User: I have a nanobody, a single-domain antibody, modelled against a glucosyltransferase from lamiids, an enzyme that transfers glucose onto other molecules. Both chains are numbered sequentially from their first residue.
Target: MNWLDEQEPNSVIFVSFGTTTTFSDEQIKEIAIGLEKSEQRFIWVLREADKGNIFTGESREVELPERYEERVGKRGLIVRDWAPQLEILGHESTGGFMSHCGWNSCMESISMGVPILAWPMHSDQPRNAVLVTEVLKIGVELRDWAKRDELVSSVAVAECVKRLMDSAEGDEMRKRVMELSKSVVDGGGSGREMASFIAHITR
Starting binder: QVQLVESGGGLVQPGGSLRLSCAASRSRYKPLEMGWYRQAPGKERESVASHDTYGSTDYADSVKGRFTISRDNAKNTVYLQMNSLKPEDTAVYYCTTLLVIGGTLSWGQGTQVTVSS

In silico complex, binder last:
Amino acid sequence: MNWLDEQEPNSVIFVSFGTTTTFSDEQIKEIAIGLEKSEQRFIWVLREADKGNIFTGESREVELPERYEERVGKRGLIVRDWAPQLEILGHESTGGFMSHCGWNSCMESISMGVPILAWPMHSDQPRNAVLVTEVLKIGVELRDWAKRDELVSSVAVAECVKRLMDSAEGDEMRKRVMELSKSVVDGGGSGREMASFIAHITR
Amino acid sequence: QVQLVESGGGLVQPGGSLRLSCAASRSRYKPLEMGWYRQAPGKERESVASHDTYGSTDYADSVKGRFTISRDNAKNTVYLQMNSLKPEDTAVYYCTTLLVIGGTLSWGQGTQVTVSS
């Protein structure tokens, strides 16, 4: 939290894919390079458990690009254990959320007024990604679900991060999601209330 | 926790003007809106004006056309320009803010406005 207090408003992208997500080493490297190339400030939750082989009990350390943390310096924060997601999203400095689009994460992001860079992985996440990007228009699709078996390149990551964090389109998304946030806060902010709200505005 | 400091209150004759200021400390969490409430002697607090983060404003019917809320984002300060003041505008004026986390208003200490001859 202290690192966030030092950042400019809406200048930080929060990157978290939930607790059940596993990425290949190649995909992790592309995300890392993409975040670096974006020149944006970031917090990335990158847990060791997300990379383990549950059948053998072996875990592997995340292999980031050579000298990665040195190159990004204070611009990027890598969190290897637990992070307080709701408090991070509500922080004035947090301007975007790269997310797997689990329903709870979508609700938290909307409640805290943060637009979403959508990376659906499984379950209901592809439908949630469509909701936030196409219906609510408070996000950008980073991972095309139809191409879910393909590697998402560092160029695609960097372009989508810049589009969300450093463009007029991103500014409009932040405005829209903050307006939605006011409706959610006024309504008590529960998951059931969020579902009713979304049904109302999508009729 | 945001700290709100009001200033600009005072004694003024009917028809006069005052400009209230409210400086807000840097908030850890995103503000949804800032605004002004007032409380006249023997009455409940009432909303006067509000200014959301993206520029939308709202006013009580009793002050429309006479009061203007504005915001200086660089100074994290909200202003209330009060023109054509009437004796019934006499009250303690409180600056308020609403954050995305917490769901309740934060209040300043208040500044007294007295309109009398």
How does it sit?

Model: Mostly through CDR1. Binder Tyr29 packs on target Glu87 and Gly90. Binder Lys30 sends its side chain to the backbone of target Leu89, His91 and Thr94, and pairs backbone to backbone with Gly90. Nearby, binder Arg26 and Arg28 form salt bridges with target Glu92 and Asp5. Binder Leu32 lies on the target helix carrying Met178, Lys182 and Val185. From CDR2, Asp52 forms a salt bridge with Lys182 and Tyr54 packs on Lys175 and Met178. From CDR3, Val100 and Ile101 reach Met112. All of this is computed: the interfaces are generated by a model, and the binding effects are predictions scored from them, not measurements.

User: The first trial combines R26E, Y29Q, L32V and G103N. Choose one label: beneficial, detrimental or neutral?

Model: Detrimental, by a wide margin in the prediction, so the parent is unchanged. Before the change, Arg26 bonds with Glu92, Tyr29 packs on Glu87 and Gly90, Leu32 covers the helix, and Gly103 has no steady contact. The model can't place the variant with confidence, so its new contacts can't be read. One plausible factor is R26E, which puts a negative charge where a positive one faces Glu92, but the four replacements can't be separated.

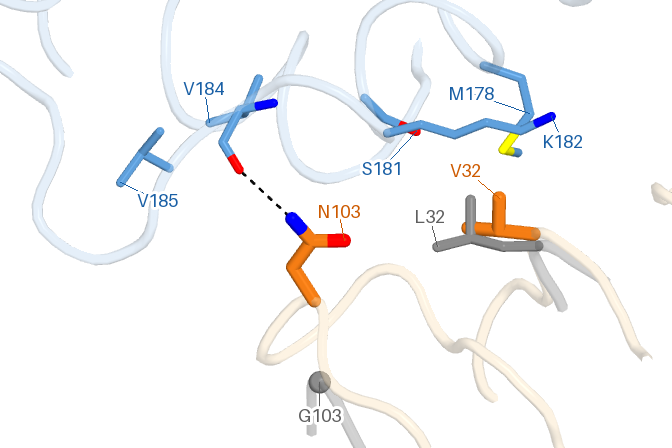
Trial 1, L32V and G103N, near target Met178, Ser181, Lys182, Val184 and Val185; old side chains are gray, new ones orange and target residues blue. Dashes in these pictures mark polar contacts in a single prediction; the text goes by what most predictions agree on, which may be fewer bonds.

User: Next is P31L alone, in CDR1. Would it make the binder better?

Model: Probably, yes; the predicted gain is clear, and P31L joins the parent. Pro31 has no steady contact with the target, and Leu31 only comes near Met178. Elsewhere, binder Ile101 now packs on Glu87, while Lys30 loses its packing on His91 and Asp52 loses its salt bridge with Lys182. These mixed shifts don't explain the gain.

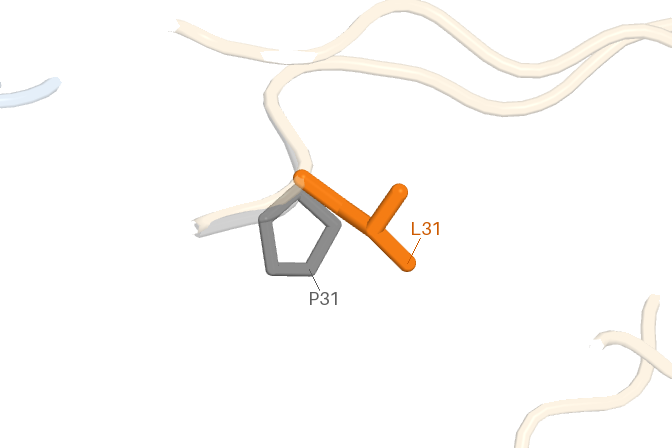
Trial 2, P31L, with no target residue close enough to be drawn.

User: On that parent, take S27Y, L31Y, L32H and V100I together. What happens to affinity for the target?

Model: It is predicted to fall, so the parent stays. Tyr27 finds no steady contact, and Tyr31 only skirts Glu92 and Met178. Leu32 had packed on Met178, Lys182 and Val185; His32 packs on Ser181 and Lys182 instead. Ile100 gives up Gly90 but touches Ser111, Met112 and Met178. Arg28 also trades its salt bridge with Asp5 for one with Glu92. The loss of greasy contact at position 32 may contribute, though the set doesn't isolate it.

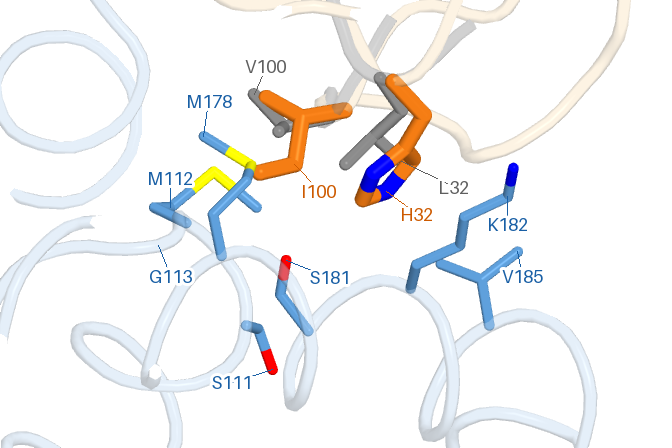
Trial 3, V100I and L32H, near target Ser111, Met112, Gly113, Met178, Ser181, Lys182 and Val185.

User: E33D keeps the negative charge at the end of CDR1. Would swapping the parent for this variant improve the hit?

Model: No, it is a predicted setback, and Glu33 stays. Glu33 forms a salt bridge with target Lys182. Asp33 keeps that bridge and also packs on the lysine, while binder Val100 loses its packing on Gly90. Asp is one carbon shorter, which may suit this spot less well, but the local contacts alone don't account for the drop.

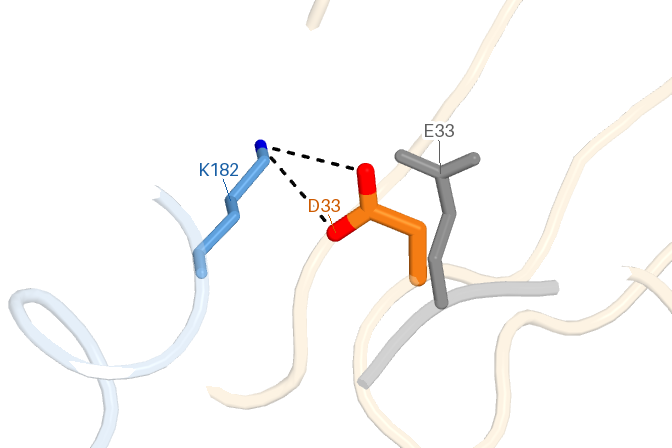
Trial 4, E33D, beside target Lys182.

User: Now Y29R, at the tyrosine that packs on Glu87, Gly90 and His91 in the parent. Is binding enhanced?

Model: No, it is strongly diminished in the prediction, and Tyr29 remains. The model gives no reliable placement for Arg29, so any new contacts are unknown. Arginine has no aromatic ring, and losing the ring's packing surface is a likely reason, even with Glu87 nearby to attract a positive charge.

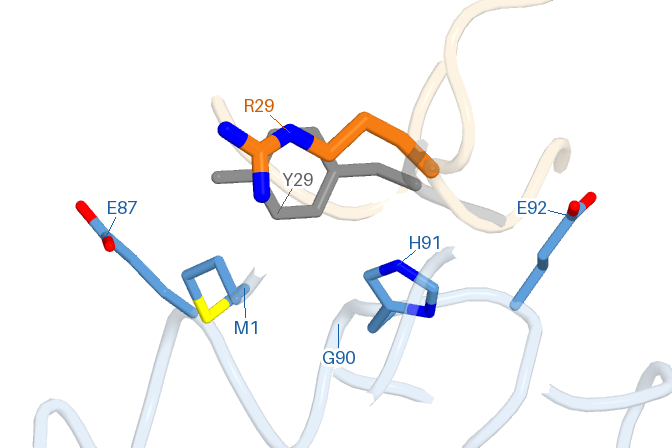
Trial 5, Y29R, near target Met1, Glu87, Gly90, His91 and Glu92.

User: And Y29W at the same position? Any binding penalty?

Model: None predicted, and no bonus either, so the parent keeps Tyr29. Trp29 holds the packing on Glu87, Gly90 and His91 and adds Met1. Both side chains are large and aromatic, which probably explains why they are interchangeable here. The extra contact with Met1 brings no visible gain.

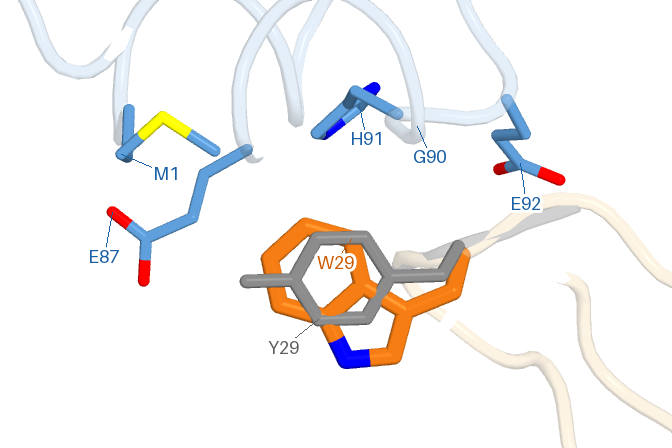
Trial 6, Y29W, near target Met1, Glu87, Gly90, His91 and Glu92.

User: One residue along is K30N. Beneficial, detrimental or neutral?

Model: Detrimental, and severely so by prediction; Lys30 stays. Its side chain bonds to the backbone of target Leu89, His91 and Thr94, while its own backbone pairs with Gly90. No trustworthy pose emerges for Asn30. Asparagine is polar but shorter and uncharged, so it probably can't replace the lysine's reach into this loop.

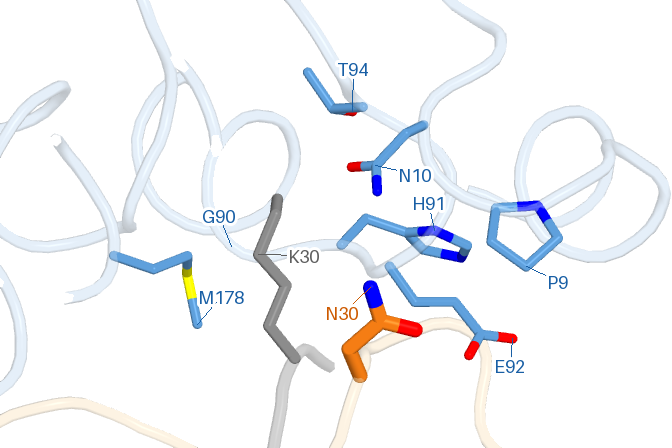
Trial 7, K30N, laid onto the earlier design's pose near target Pro9, Asn10, Gly90, His91, Glu92, Thr94 and Met178.

User: L98R moves to CDR3, where Leu98 packs on target Val185. Would it make the binder better?

Model: Probably not; it looks unchanged in the prediction, and the parent keeps Leu98. Arg98 still packs on Val185 and adds a salt bridge with target Asp186. The opposite charges suit each other, but perhaps the bridge adds little beyond the packing already there.

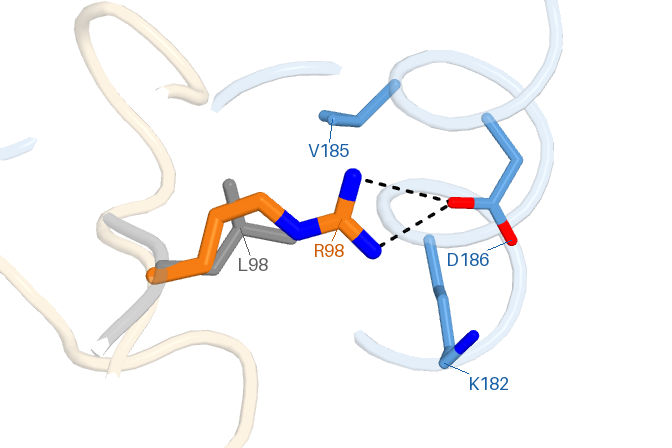
Trial 8, L98R, near target Lys182, Val185 and Asp186.

User: Then D52L, T57P, L98Y and V100L come as a group. What happens to affinity?

Model: It is predicted to rise, clearly, and all four replacements are carried forward. Asp52 has no steady contact in this parent, whereas Leu52 packs on target Met178, Glu179 and Lys182. Tyr98 keeps the packing on Val185. Leu100 keeps Met112 but gives up Gly90, and Pro57 touches nothing steadily, like Thr57 before it. Binder Tyr54 also gains a hydrogen bond to Asn10, and Tyr29 reaches Met1. The new greasy surface at position 52 is a plausible contributor, but the gain belongs to the group.

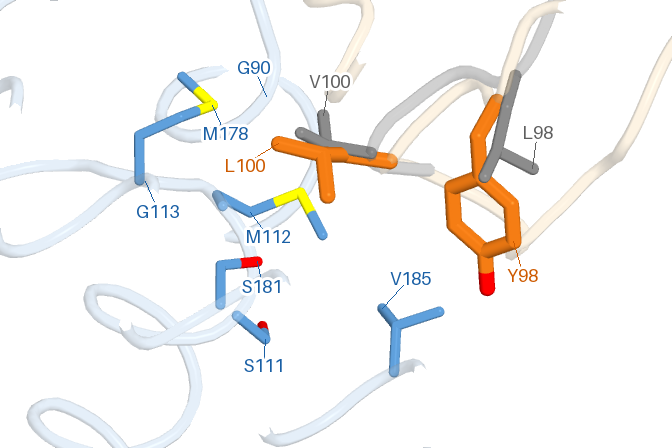
Trial 9, V100L and L98Y, near target Gly90, Ser111, Met112, Gly113, Met178, Ser181 and Val185.

User: L105Q is a single replacement late in CDR3. Would swapping the parent for it improve the hit?

Model: Yes, a clear predicted improvement, and Gln105 is kept. Neither Leu105 nor Gln105 has a steady contact with the target, and no other contact change stands out. The replacement exchanges a greasy side chain for a polar one, but the interface doesn't show why that helps.

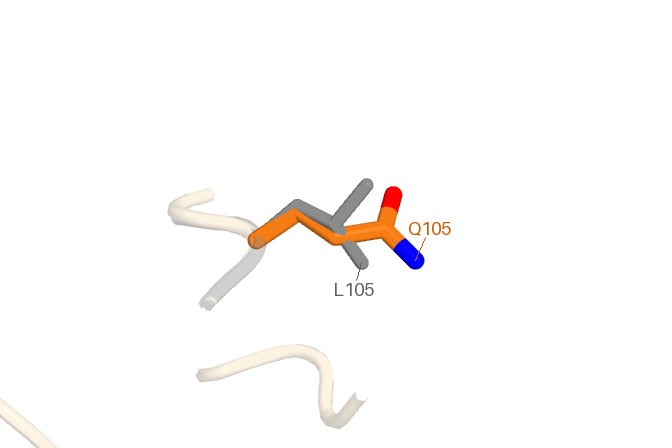
Trial 10, L105Q, with no target residue close enough to be drawn.

User: Back to Lys30, this time with K30S. Is binding enhanced?

Model: No, the prediction has it greatly diminished, and Lys30 stays. The lysine still holds the backbone of Leu89, His91 and Thr94. Ser30 yields no dependable pose. Serine is small and uncharged, so it likely can't span the same distance.

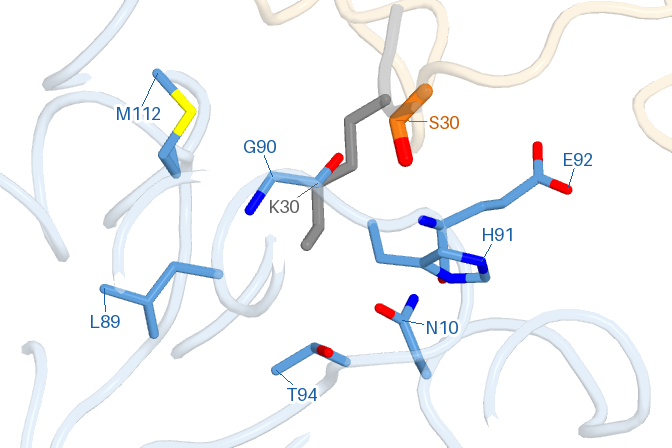
Trial 11, K30S, laid onto the earlier design's pose near target Asn10, Leu89, Gly90, His91, Glu92, Thr94 and Met112.

User: K30N again, now on the improved parent. Any binding penalty?

Model: Yes, a heavy one is predicted, as on the earlier parent, so Lys30 is retained. Its contacts are the same ones as before, and Asn30 again can't be placed confidently. The replacements gathered since then don't make up for the missing lysine, whose length and charge asparagine lacks.

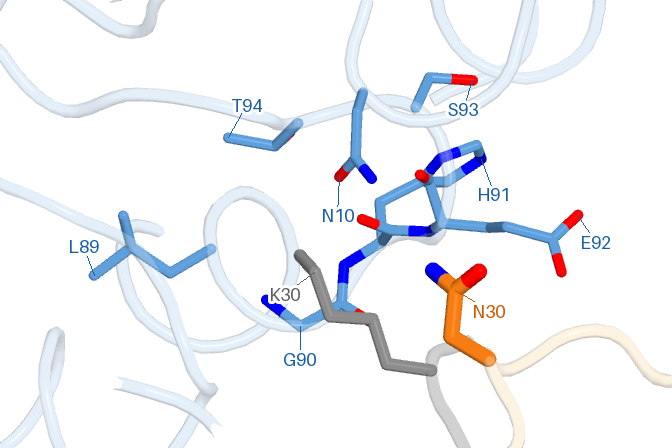
Trial 12, K30N, laid onto the earlier design's pose near target Asn10, Leu89, Gly90, His91, Glu92, Ser93 and Thr94.

User: Another group: Y29A, L32Y, G55T and I101R. Which label fits?

Model: Detrimental, with a large predicted loss; none of the four is kept. Ala29 barely reaches Gly90 and Glu92, where Tyr29 packed on Met1, Glu87 and Gly90. Tyr32 packs only on Lys182, losing Met178, Ser181 and Val185. Thr55 stays at the edge, near Glu179. Arg101 gains a salt bridge with Glu87 but drops Leu86, and binder Glu33 loses its bridge to Lys182. Lost packing at 29 and 32 probably outweighs the new charge pair, though the shares can't be divided.

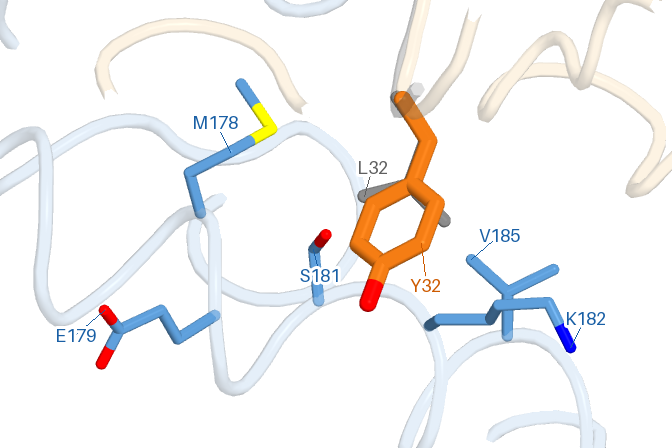
Trial 13, L32Y, near target Met178, Glu179, Ser181, Lys182 and Val185.

User: I101L alone, then, in CDR3. Would it make the binder better?

Model: Probably not; it looks unchanged by prediction, and Ile101 stays. Both side chains pack on target Leu86, Glu87 and Met112. They are equally greasy and similar in size, which likely explains the tie.

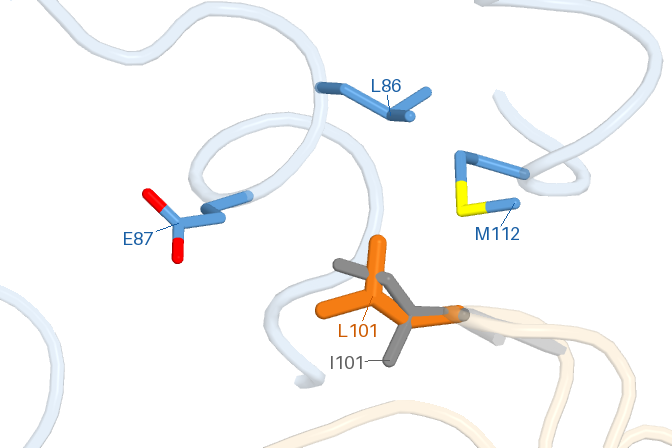
Trial 14, I101L, near target Leu86, Glu87 and Met112.

User: G55K puts a long, charged side chain in CDR2, where Gly55 lies at the margin of Lys175 and Glu179. What happens to affinity?

Model: It is predicted to fall sharply, so Gly55 stays. Lys55 makes no steady contact, not even with Glu179. Around it, Leu52 loses Met178, Leu32 loses Ser181 and Glu33 loses its packing on Lys182, while Leu100 gains Met178. Extra bulk and a positive charge near Lys175 may be what disturbs this area.

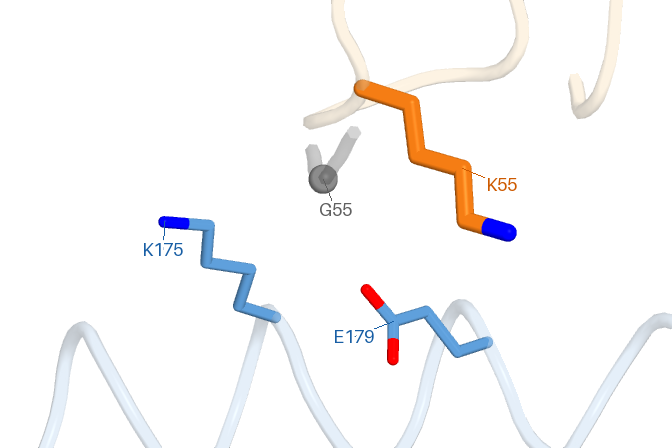
Trial 15, G55K, near target Lys175 and Glu179.

User: And L32H by itself? Would swapping the parent for it improve the hit?

Model: No, a major setback in the prediction, and Leu32 stays. His32 gains hydrogen bonds to Ser181 and to the backbone of Met178 and Lys182, yet it no longer packs on Val185. The likely reading is that this patch rewards a greasy side chain more than extra polar bonds.

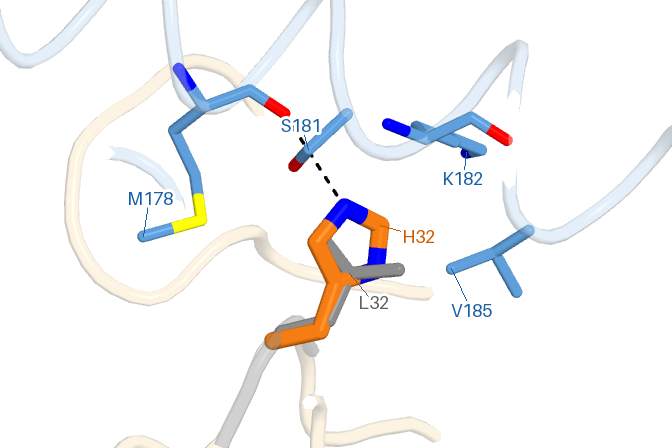
Trial 16, L32H, near target Met178, Ser181, Lys182 and Val185.

User: So which design is best overall?

Model: The parent that emerged from L105Q. It carries P31L, D52L, T57P, L98Y, V100L and L105Q, and is predicted to be far better than the start, with moderate confidence in its interface.
Best design: QVQLVESGGGLVQPGGSLRLSCAASRSRYKLLEMGWYRQAPGKERESVASHLTYGSPDYADSVKGRFTISRDNAKNTVYLQMNSLKPEDTAVYYCTTYLLIGGTQSWGQGTQVTVSS

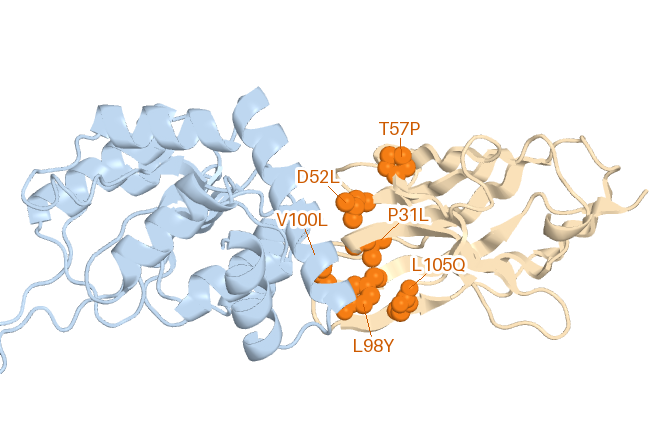
The whole complex, with the target pale blue, the binder pale orange and the side chains that differ from the start shown as orange spheres.

User: What does this target want from a binder?

Model: The predictions favor a CDR1 anchor. Position 29 wants a large aromatic: Tyr and Trp score alike, Arg alone fails, and Gln and Ala appear only in losing groups. Position 30 wants lysine, to reach the backbone of target Leu89, His91 and Thr94; Asn and Ser both fail. Position 32 wants leucine against Met178, Lys182 and Val185. His fails there alone, while Val and Tyr fail only in company. At 33, Glu is favored over Asp beside Lys182.

Around that anchor, greasy contact seems welcome. Leu52 lies on the same helix, though its gain is shared with three other replacements. Position 101 accepts Ile or Leu against Leu86, Glu87 and Met112; Arg there is tested only within a losing group. Position 98 tolerates Leu or Arg over Val185, and Tyr arrives with a winning group. Position 55 is best left as glycine rather than lysine. Leu31 and Gln105 are also favored, for reasons the contacts don't reveal.

What to avoid is shortening Lys30, removing the ring at 29, or trading the greasy contact at 32 for polar bonds. Whether any of these designs really binds remains unknown.